Designing a minibinder for nucleoid-associated protein KBF38_09305

The target is nucleoid-associated protein KBF38_09305: MQPDINQMMRSVQKAQQELLKAQDELAKATVEGSAGGGAVKVVCAGNFQFQAIKIQAEAVDVNDMGMLEDLILTAINDATKKAQEMGEKKMANSMKGVSLPPGLGF

The starting binder is: MSEFLKIAEKVLKKSDKLREELREKGMDDIVEEYSKVHEEVKEGYEEYKEAEEKGEPIPLEKYSEWLIVLIKLALMNEYFEALLEEQQ

Predicted starting complex, target first:
């Protein structure tokens, strides 16, 4: 197979365009993190902007605010993890239309 | 381990092998340019790994930049592998 440096440069440019498009789409997408079986839910955009939190009244024990604080942190971390995974998956999927080397297993 | 880290490790290992072969053929100027891209990928790999260990999110722009450099290195691997095969 004859190597072609110009085709390589075009593939890089195409990849860059697709990744920028994916970033724009991710800013509009959301995920939901949760803790305590849904007692606390947090909504986060793909660009890590937090948009909402919902706390079930049943999760609130004024004699144990530490438990609520832990549930909130857990829900935030869950939302962040899901947003990260959504971002990586979206960018990988956007690369399927780009001429990429074998073994670059996006 | 994340998919990004798995892929980057494979691309970096292949780059190491091909750069050694090119160096053995006396193509030092080419190896120097190839190594610059390799080091950029290695930096992104280490930053990703550190962020993952700390539980920190990675900004989309930074992840995107790391993907571009990784794609570059993978394409260079294909290019130089083909070049080395033509010399047999």
């Amino acid at each position: 197979m004859q190597p072609d440096i110009n085709q390589m440069m075009r593939s890089v440019q195409k990849a860059q365009q697709e990744l920028l498009k994916a970033q724009d789409e991710l800013a509009k997408a959301t995920v939901e993190g949760s803790a305590g079986g849904g007692a606390v839910k947090v909504v986060c955009a793909g660009n890590f902007q937090f948009q909402a939190i919902k706390i079930q009244a049943e999760a609130v024990d004024v004699n144990d605010m530490g438990m609520l604080e832990d549930l909130i942190l857990t829900a935030i971390n869950d939302a962040t993890k899901k947003a990260q995974e959504m971002g990586e998956k979206k960018m990988a999927n956007s690369m399927k239309g780009v001429s990429l080397p074998p073994g670059l297993g996006f | 381990m994340s998919e990004f880290l798995k892929i980057a490790e494979k691309v970096l290992k292949k780059s190491d092998k091909l750069r050694e072969e090119l160096r053995e053929k006396g193509m030092d100027d080419i190896v120097e340019e190839y190594s610059k891209v390799h080091e950029e990928v290695k930096e992104g790999y280490e930053e990703y790994k550190e962020a993952e260990e700390k539980g920190e999110p990675i900004p989309l722009e930074k992840y995107s930049e790391w993907l571009i450099v990784l794609i570059k290195l993978a394409l260079m691997n294909e290019y130089f592998e083909a070049l080395l095969e033509e010399q047999q």

All structures and binding outcomes here are computational estimates, and none has been measured.

What happens when the binder's Glu3 in helix 1 is swapped to Phe, and Glu86 in helix 3 to Ile? Computed binding is about the same, so the starting design remains the baseline. Phe3 settles against the target's Gly105 and Phe106, and Ile86 against its Pro3, all of which the glutamates only brush. However, binder Ile7 loses Gly105 and Phe106, so the gains and losses may cancel.

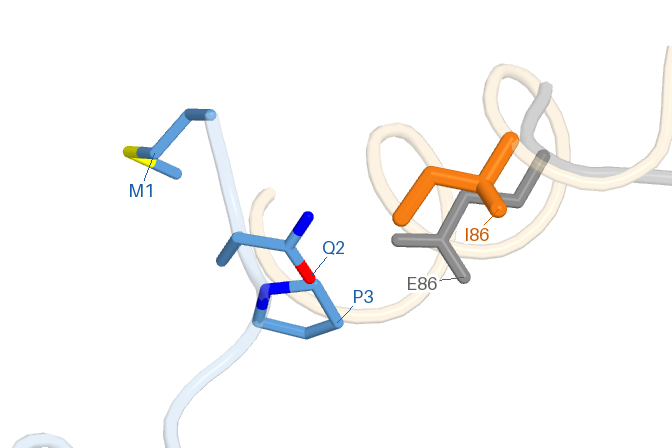
Glu86 to Ile is shown with target Met1, Gln2 and Pro3, the old side chain in gray, the new in orange and the target's residues in blue. Dashes in these pictures mark polar contacts in a single prediction; the description keeps to bonds found in a majority of the models.

How does the binder fare with Pro57 to Gln in the loop before helix 3, plus Leu60 to Tyr, Ile68 to Gln and Ala74 to Asn in that helix? It is far less likely to bind, by the model. The original residues cover largely nonpolar target surface, including Phe48, Leu26, Leu19 and Leu104. More polar replacements plausibly suit it poorly, but the variant has no reliable pose to confirm this.

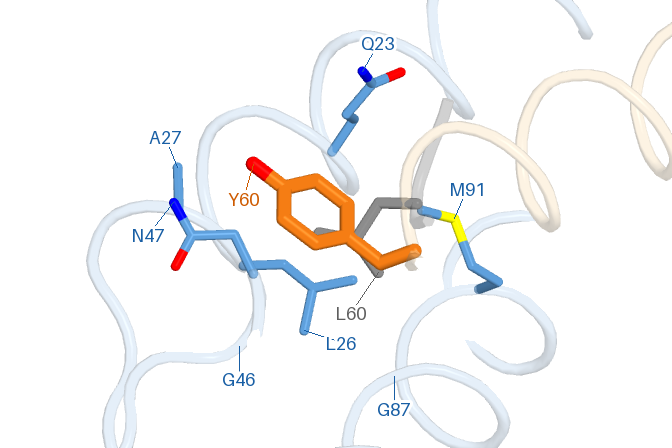
Leu60 to Tyr is shown with target Leu26, Asn47 and Met91.

What do Ile7 to Glu in helix 1 and Leu60 to Val in helix 3 do? They are predicted to strengthen binding, and both enter the baseline. Glu7 keeps the contacts with target Gly105 and Phe106, adds Leu104 and hydrogen-bonds to the Gly105 backbone. Binder Lys10 also gains a bond to the backbone of target Gly103. Val60 keeps target Leu26 and Met91 but releases Asn47. Loops often leave backbone groups unpaired, which may explain why polar partners suit this end of the target.

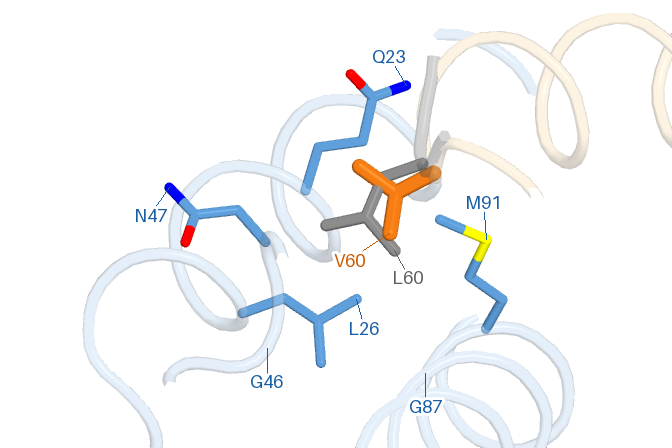
Leu60 to Val is shown with target Leu26, Asn47 and Met91.

What follows from Leu70 to Gly and Ala82 to Ile, both in helix 3? Computed binding goes down sharply, and the model cannot place the binder with confidence. In the baseline, Leu70 rests on target Leu104 and Phe106, and Ala82 on target Pro3. Glycine removes a hydrophobic side chain and tends to loosen helices, while isoleucine adds bulk, so either swap could be responsible.

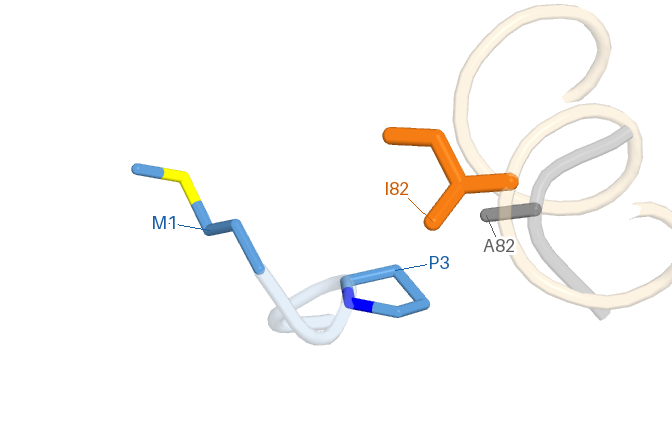
Ala82 to Ile is shown with target Met1 and Pro3.

What about Asn in place of Glu3 in helix 1, with Val60 to Pro early in helix 3? The variant is predicted to bind more tightly and becomes the baseline. Where Glu3 only grazes the target, Asn3 hydrogen-bonds to the Gly105 backbone and lies against Phe106. Pro60 keeps target Leu26 but leaves Met91, and binder Ile58 gains packing against target Gln84. Proline is often tolerated near the start of a helix and may steady this junction.

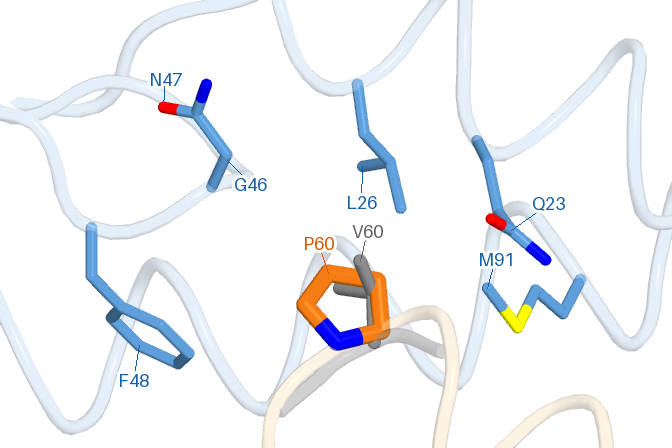
Val60 to Pro is shown with target Leu26, Phe48 and Met91.

How does helix 3 take Leu67 to Phe, Ile68 to Val, Leu75 to Lys and Glu78 to Pro? Together they are expected to hurt greatly, and no dependable pose emerges. The old residues span the target from Leu19 and Met91 to Met8 and Pro102. A bulky ring at 67, a charge beside nonpolar residues at 75 and a mid-helix proline at 78 are all plausible causes.

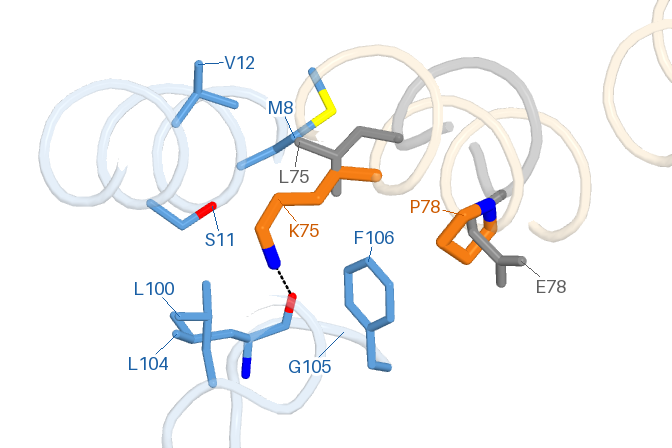
Leu75 to Lys and Glu78 to Pro are shown with target Met8, Val12 and Leu104.

What is the effect of Asn3 to Ser in helix 1 and Ile58 to Tyr in the loop? The binder is predicted to bind much more weakly. Ser3 loses hold of target Gly105 and Phe106. Tyr58 keeps its backbone hydrogen bond to target Gln84 but loses the packing there. Binder Tyr48, Leu70 and Lys72 also shed contacts, apparently outweighing gains at Phe4 and Pro60.

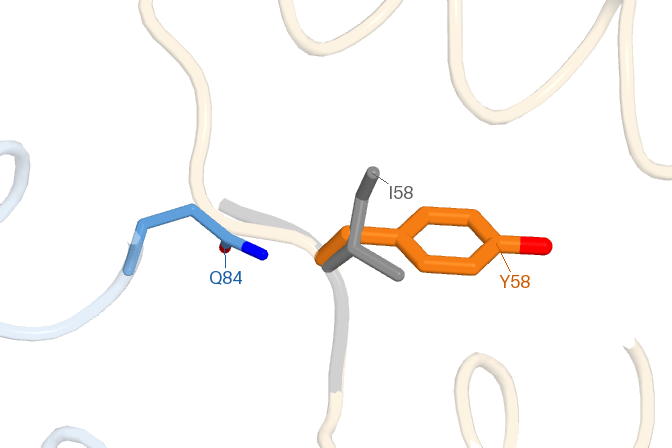
Ile58 to Tyr is shown with target Gln84.

What comes of Glu7 to Trp in helix 1 and Tyr79 to Glu in helix 3? Computed binding falls steeply, and the binder sits differently. Trp7 gives up the hydrogen bond to target Gly105 and lies on Val98, Leu100, Pro101 and Leu104. Tyr79 covers target Pro3, Ile5 and Met8, whereas Glu79 makes only glancing contact. A carboxylate probably suits that nonpolar patch poorly.

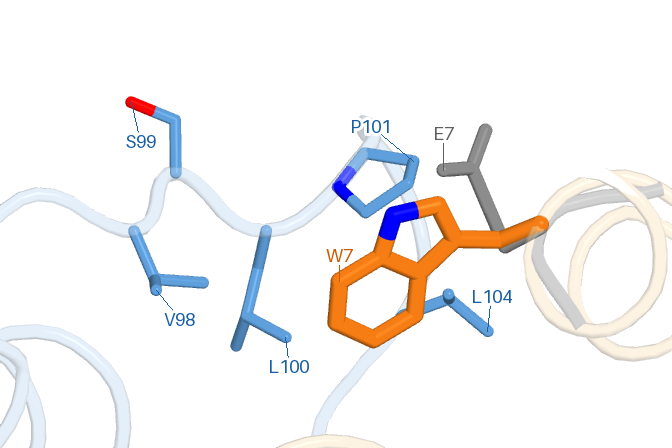
Glu7 to Trp is shown with target Val98, Leu100, Pro101 and Leu104, the old binder laid onto the new pose.

How do Val11 to Ala in helix 1 and Pro60 to Ile in helix 3 compare with the baseline? They are predicted to weaken binding. Ile60 reaches more of the target, adding Gln23 and Met91 to Leu26. Yet Ala11 loses a faint contact with target Leu104, and binder Asn3 and Glu7 both lose their bonds to target Gly105. Extra packing at one site may not make up for a looser helix 1.

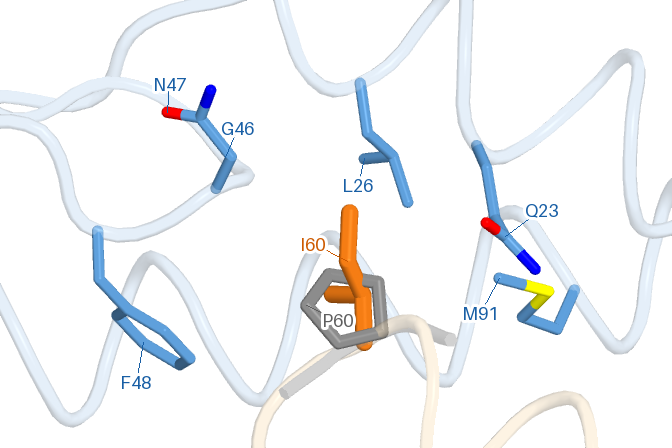
Pro60 to Ile is shown with target Gln23, Leu26 and Met91.

What happens with Ala82 to Gly and Glu86 to Ala, near the end of helix 3? Predicted binding hardly moves, and the baseline stands. The contact with target Pro3 at 82 and the faint ones at 86 disappear, while binder Pro60 picks up target Phe48. This end of the helix seems to contribute little.

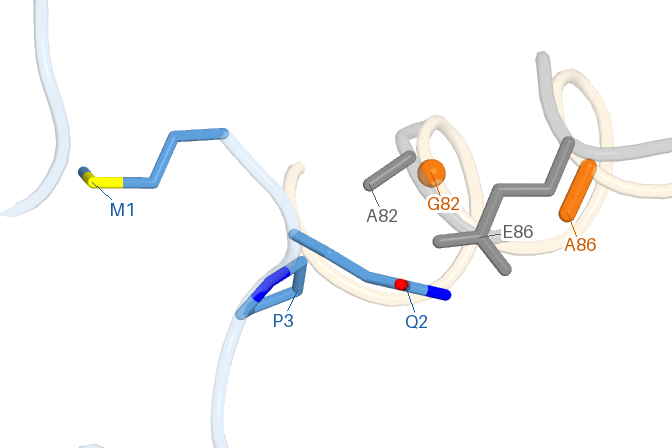
Ala82 to Gly and Glu86 to Ala are shown with target Met1, Gln2 and Pro3.

What about Glu7 to Asn in helix 1 with Leu67 to Val in helix 3? The variant is about as likely to bind, by the model, and is not carried forward. Asn7 preserves the bond to the target's Gly105 backbone, although binder Asn3 loses its own. Val67 keeps target Leu19 and Phe106 and trades Met91 for Met95. Each swap retains the old residue's role, which may explain the tolerance.

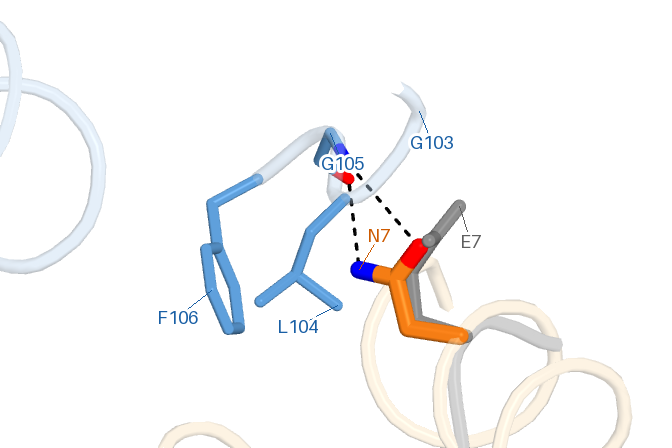
Glu7 to Asn is shown with target Gly103, Leu104, Gly105 and Phe106.

How does the binder respond to Glu61 to Ser and Leu70 to Tyr in helix 3? Computed binding goes down. Position 61 still skims target Gln23 and position 70 still meets target Phe106, so these contacts do not explain the drop. The larger ring may shift its surroundings: binder Phe4, Lys10 and Val11 gain contacts, while Asn3, Ser64 and Ala74 lose some.

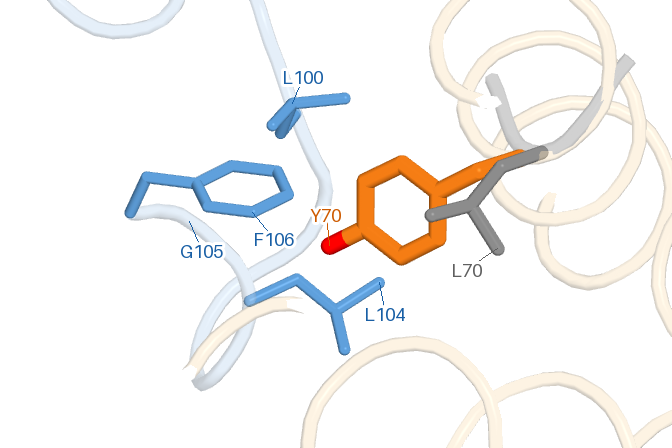
Leu70 to Tyr is shown with target Leu100, Leu104 and Phe106.

What do Pro60 to Glu and Tyr63 to Phe do, early in helix 3? They make binding far less likely, by the model, which finds no convincing pose. In the baseline, Pro60 touches target Leu26, and Tyr63 lies against target Glu88 and Met91. A charge beside the leucine, or the loss of a hydroxyl near the glutamate, could be costly.

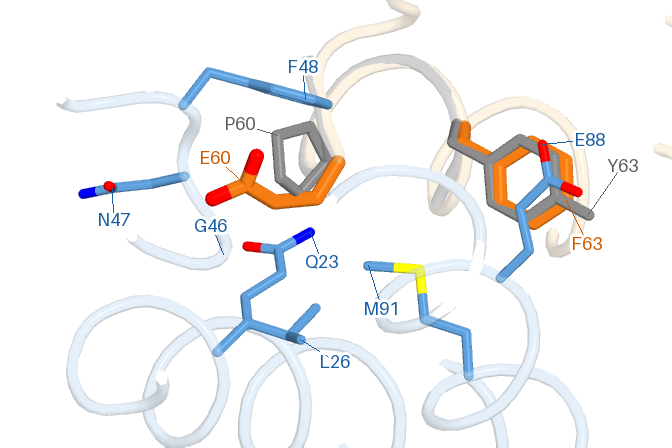
Pro60 to Glu and Tyr63 to Phe are shown with target Leu26, Glu88 and Met91.

What results from Leu67 to Thr and Glu78 to His, also in helix 3? The pair is predicted to weaken binding greatly. Thr67 keeps target Leu19 and Phe106 but loses Met91, and His78 keeps target Pro102 while exchanging Pro101 for Pro3. Packing against target Glu88 and Gln84 is lost too. Threonine is close in size to the tolerated valine, so its polarity is a suspect, though His78 may contribute.

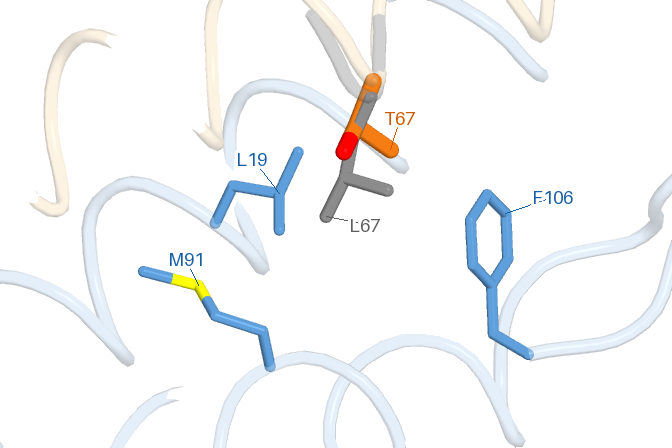
Leu67 to Thr is shown with target Leu19, Met91 and Phe106.

How does Asn3 to Arg in helix 1 fare alongside Ser64 to Gln, Leu67 to Asn and Glu78 to Arg in helix 3? The variant is predicted to bind far more weakly, in a different pose. Arg3, Asn67 and Arg78 make no lasting contact, and Gln64 leaves target Leu19 and Gln23 for Phe48 and the Gly46 backbone. Again a polar residue replaces Leu67, which may release its hydrophobic patch.

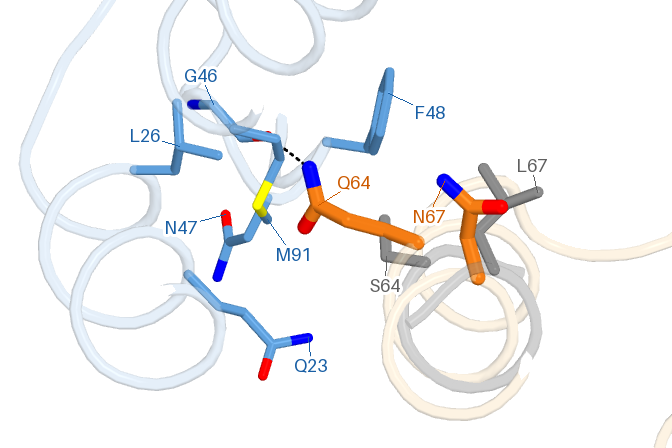
Ser64 to Gln and Leu67 to Asn are shown with target Gln23, Gly46 and Phe48, the old binder laid onto the new pose.

What if Asn3 to Arg comes with Ile68 to Val, Leu75 to Gly and Tyr79 to Val in helix 3? Computed binding goes up, and all four swaps join the baseline. Arg3 keeps target Phe106 without the Gly105 bond. Val68 retains only target Gln16, Gly75 nearly lets go of Met8 and Pro101, and Val79 keeps Pro3 and Ile5 while trading Met8 for Asp4. Meanwhile, binder Ile71 gains target Pro101 and Leu104, and binder Met76 gains target Met8. Smaller side chains may let these neighbors settle closer.

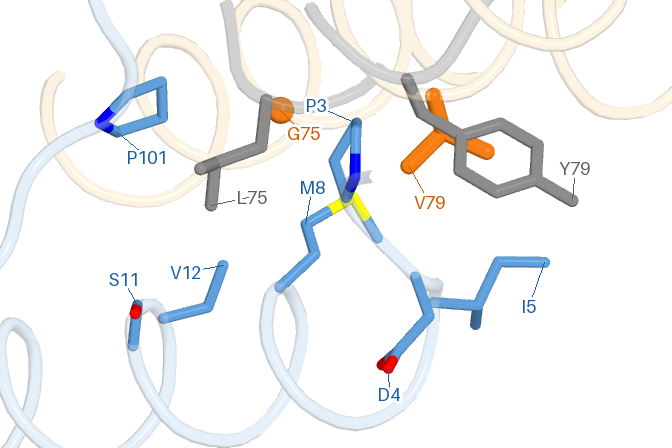
Tyr79 to Val and Leu75 to Gly are shown with target Pro3, Asp4, Ile5, Met8 and Pro101.

What is the effect of Arg3 to Val in helix 1 and Leu67 to Glu in helix 3? The swaps are expected to hurt badly, leaving no trustworthy pose. Both old residues touch target Phe106, and Leu67 also meets Leu19 and Met91. Burying a charge among those nonpolar side chains is the likelier problem.

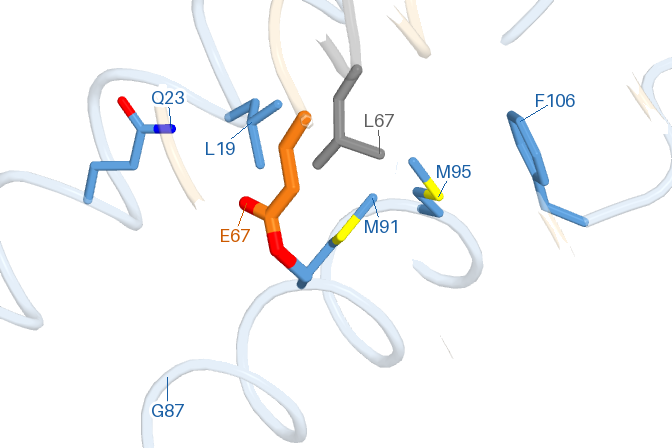
Leu67 to Glu is shown with target Leu19, Met91 and Phe106.

What follows from Arg3 to Phe and Phe4 to Glu in helix 1, with Leu70 to Phe and Gly75 to Arg in helix 3? The binder is much less likely to bind, by the model, and its placement is uncertain. In the baseline, positions 3, 4 and 70 gather around target Phe106, while Gly75 lies near target Met8 and Pro101. Added bulk and charge could disturb both sites.

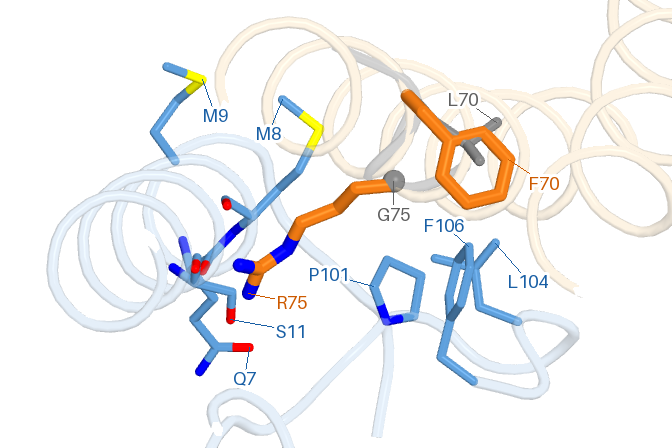
Gly75 to Arg and Leu70 to Phe are shown with target Met8, Pro101, Leu104 and Phe106, the variant laid onto the earlier design's pose.

The best design carries Glu3 to Arg, Ile7 to Glu, Leu60 to Pro, Ile68 to Val, Leu75 to Gly and Tyr79 to Val. It is predicted to bind far more tightly than the start, with a confidently modelled interface.

Its sequence is: MSRFLKEAEKVLKKSDKLREELREKGMDDIVEEYSKVHEEVKEGYEEYKEAEEKGEPIPPEKYSEWLVVLIKLAGMNEVFEALLEEQQ

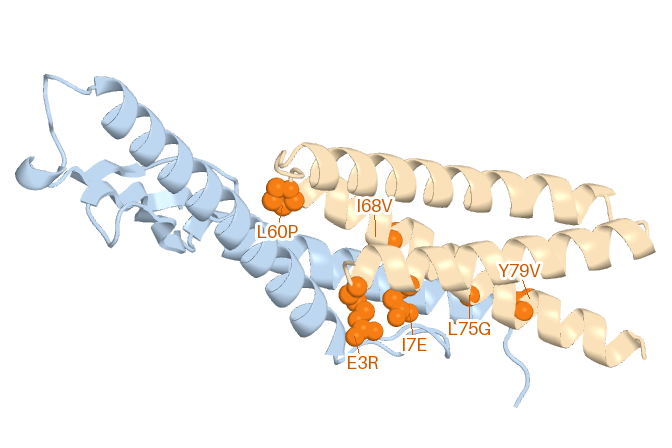
The final complex is shown with the target in pale blue, the binder in pale orange and the side chains that differ from the start as orange spheres.

The predictions favor a largely hydrophobic face on binder helix 3, although swaps always come in groups, so each preference is an inference. Position 67 suits leucine or valine against target Leu19 and Phe106. Binder Leu70, Ile71 and Ala74 cover the target's loop from Leu100 to Phe106, while Met76 and Val79 meet its N-terminal region. Compact residues do well at 60, with proline or valine beside target Leu26, and in the combination of Val68, Gly75 and Val79.

Around this face, the model favors hydrogen bonds. Glutamate or asparagine at binder position 7 pairs with the target's Gly105 backbone, and Lys10 with its Gly103 backbone. Binder Tyr48, Ser64 and the Ile58 backbone engage target Glu88, Gln23 and Gln84, respectively. The predictions argue against polar or charged residues at 67, charges at 60, 75 or 79, glycine or aromatic rings at 70, and proline in the middle of helix 3.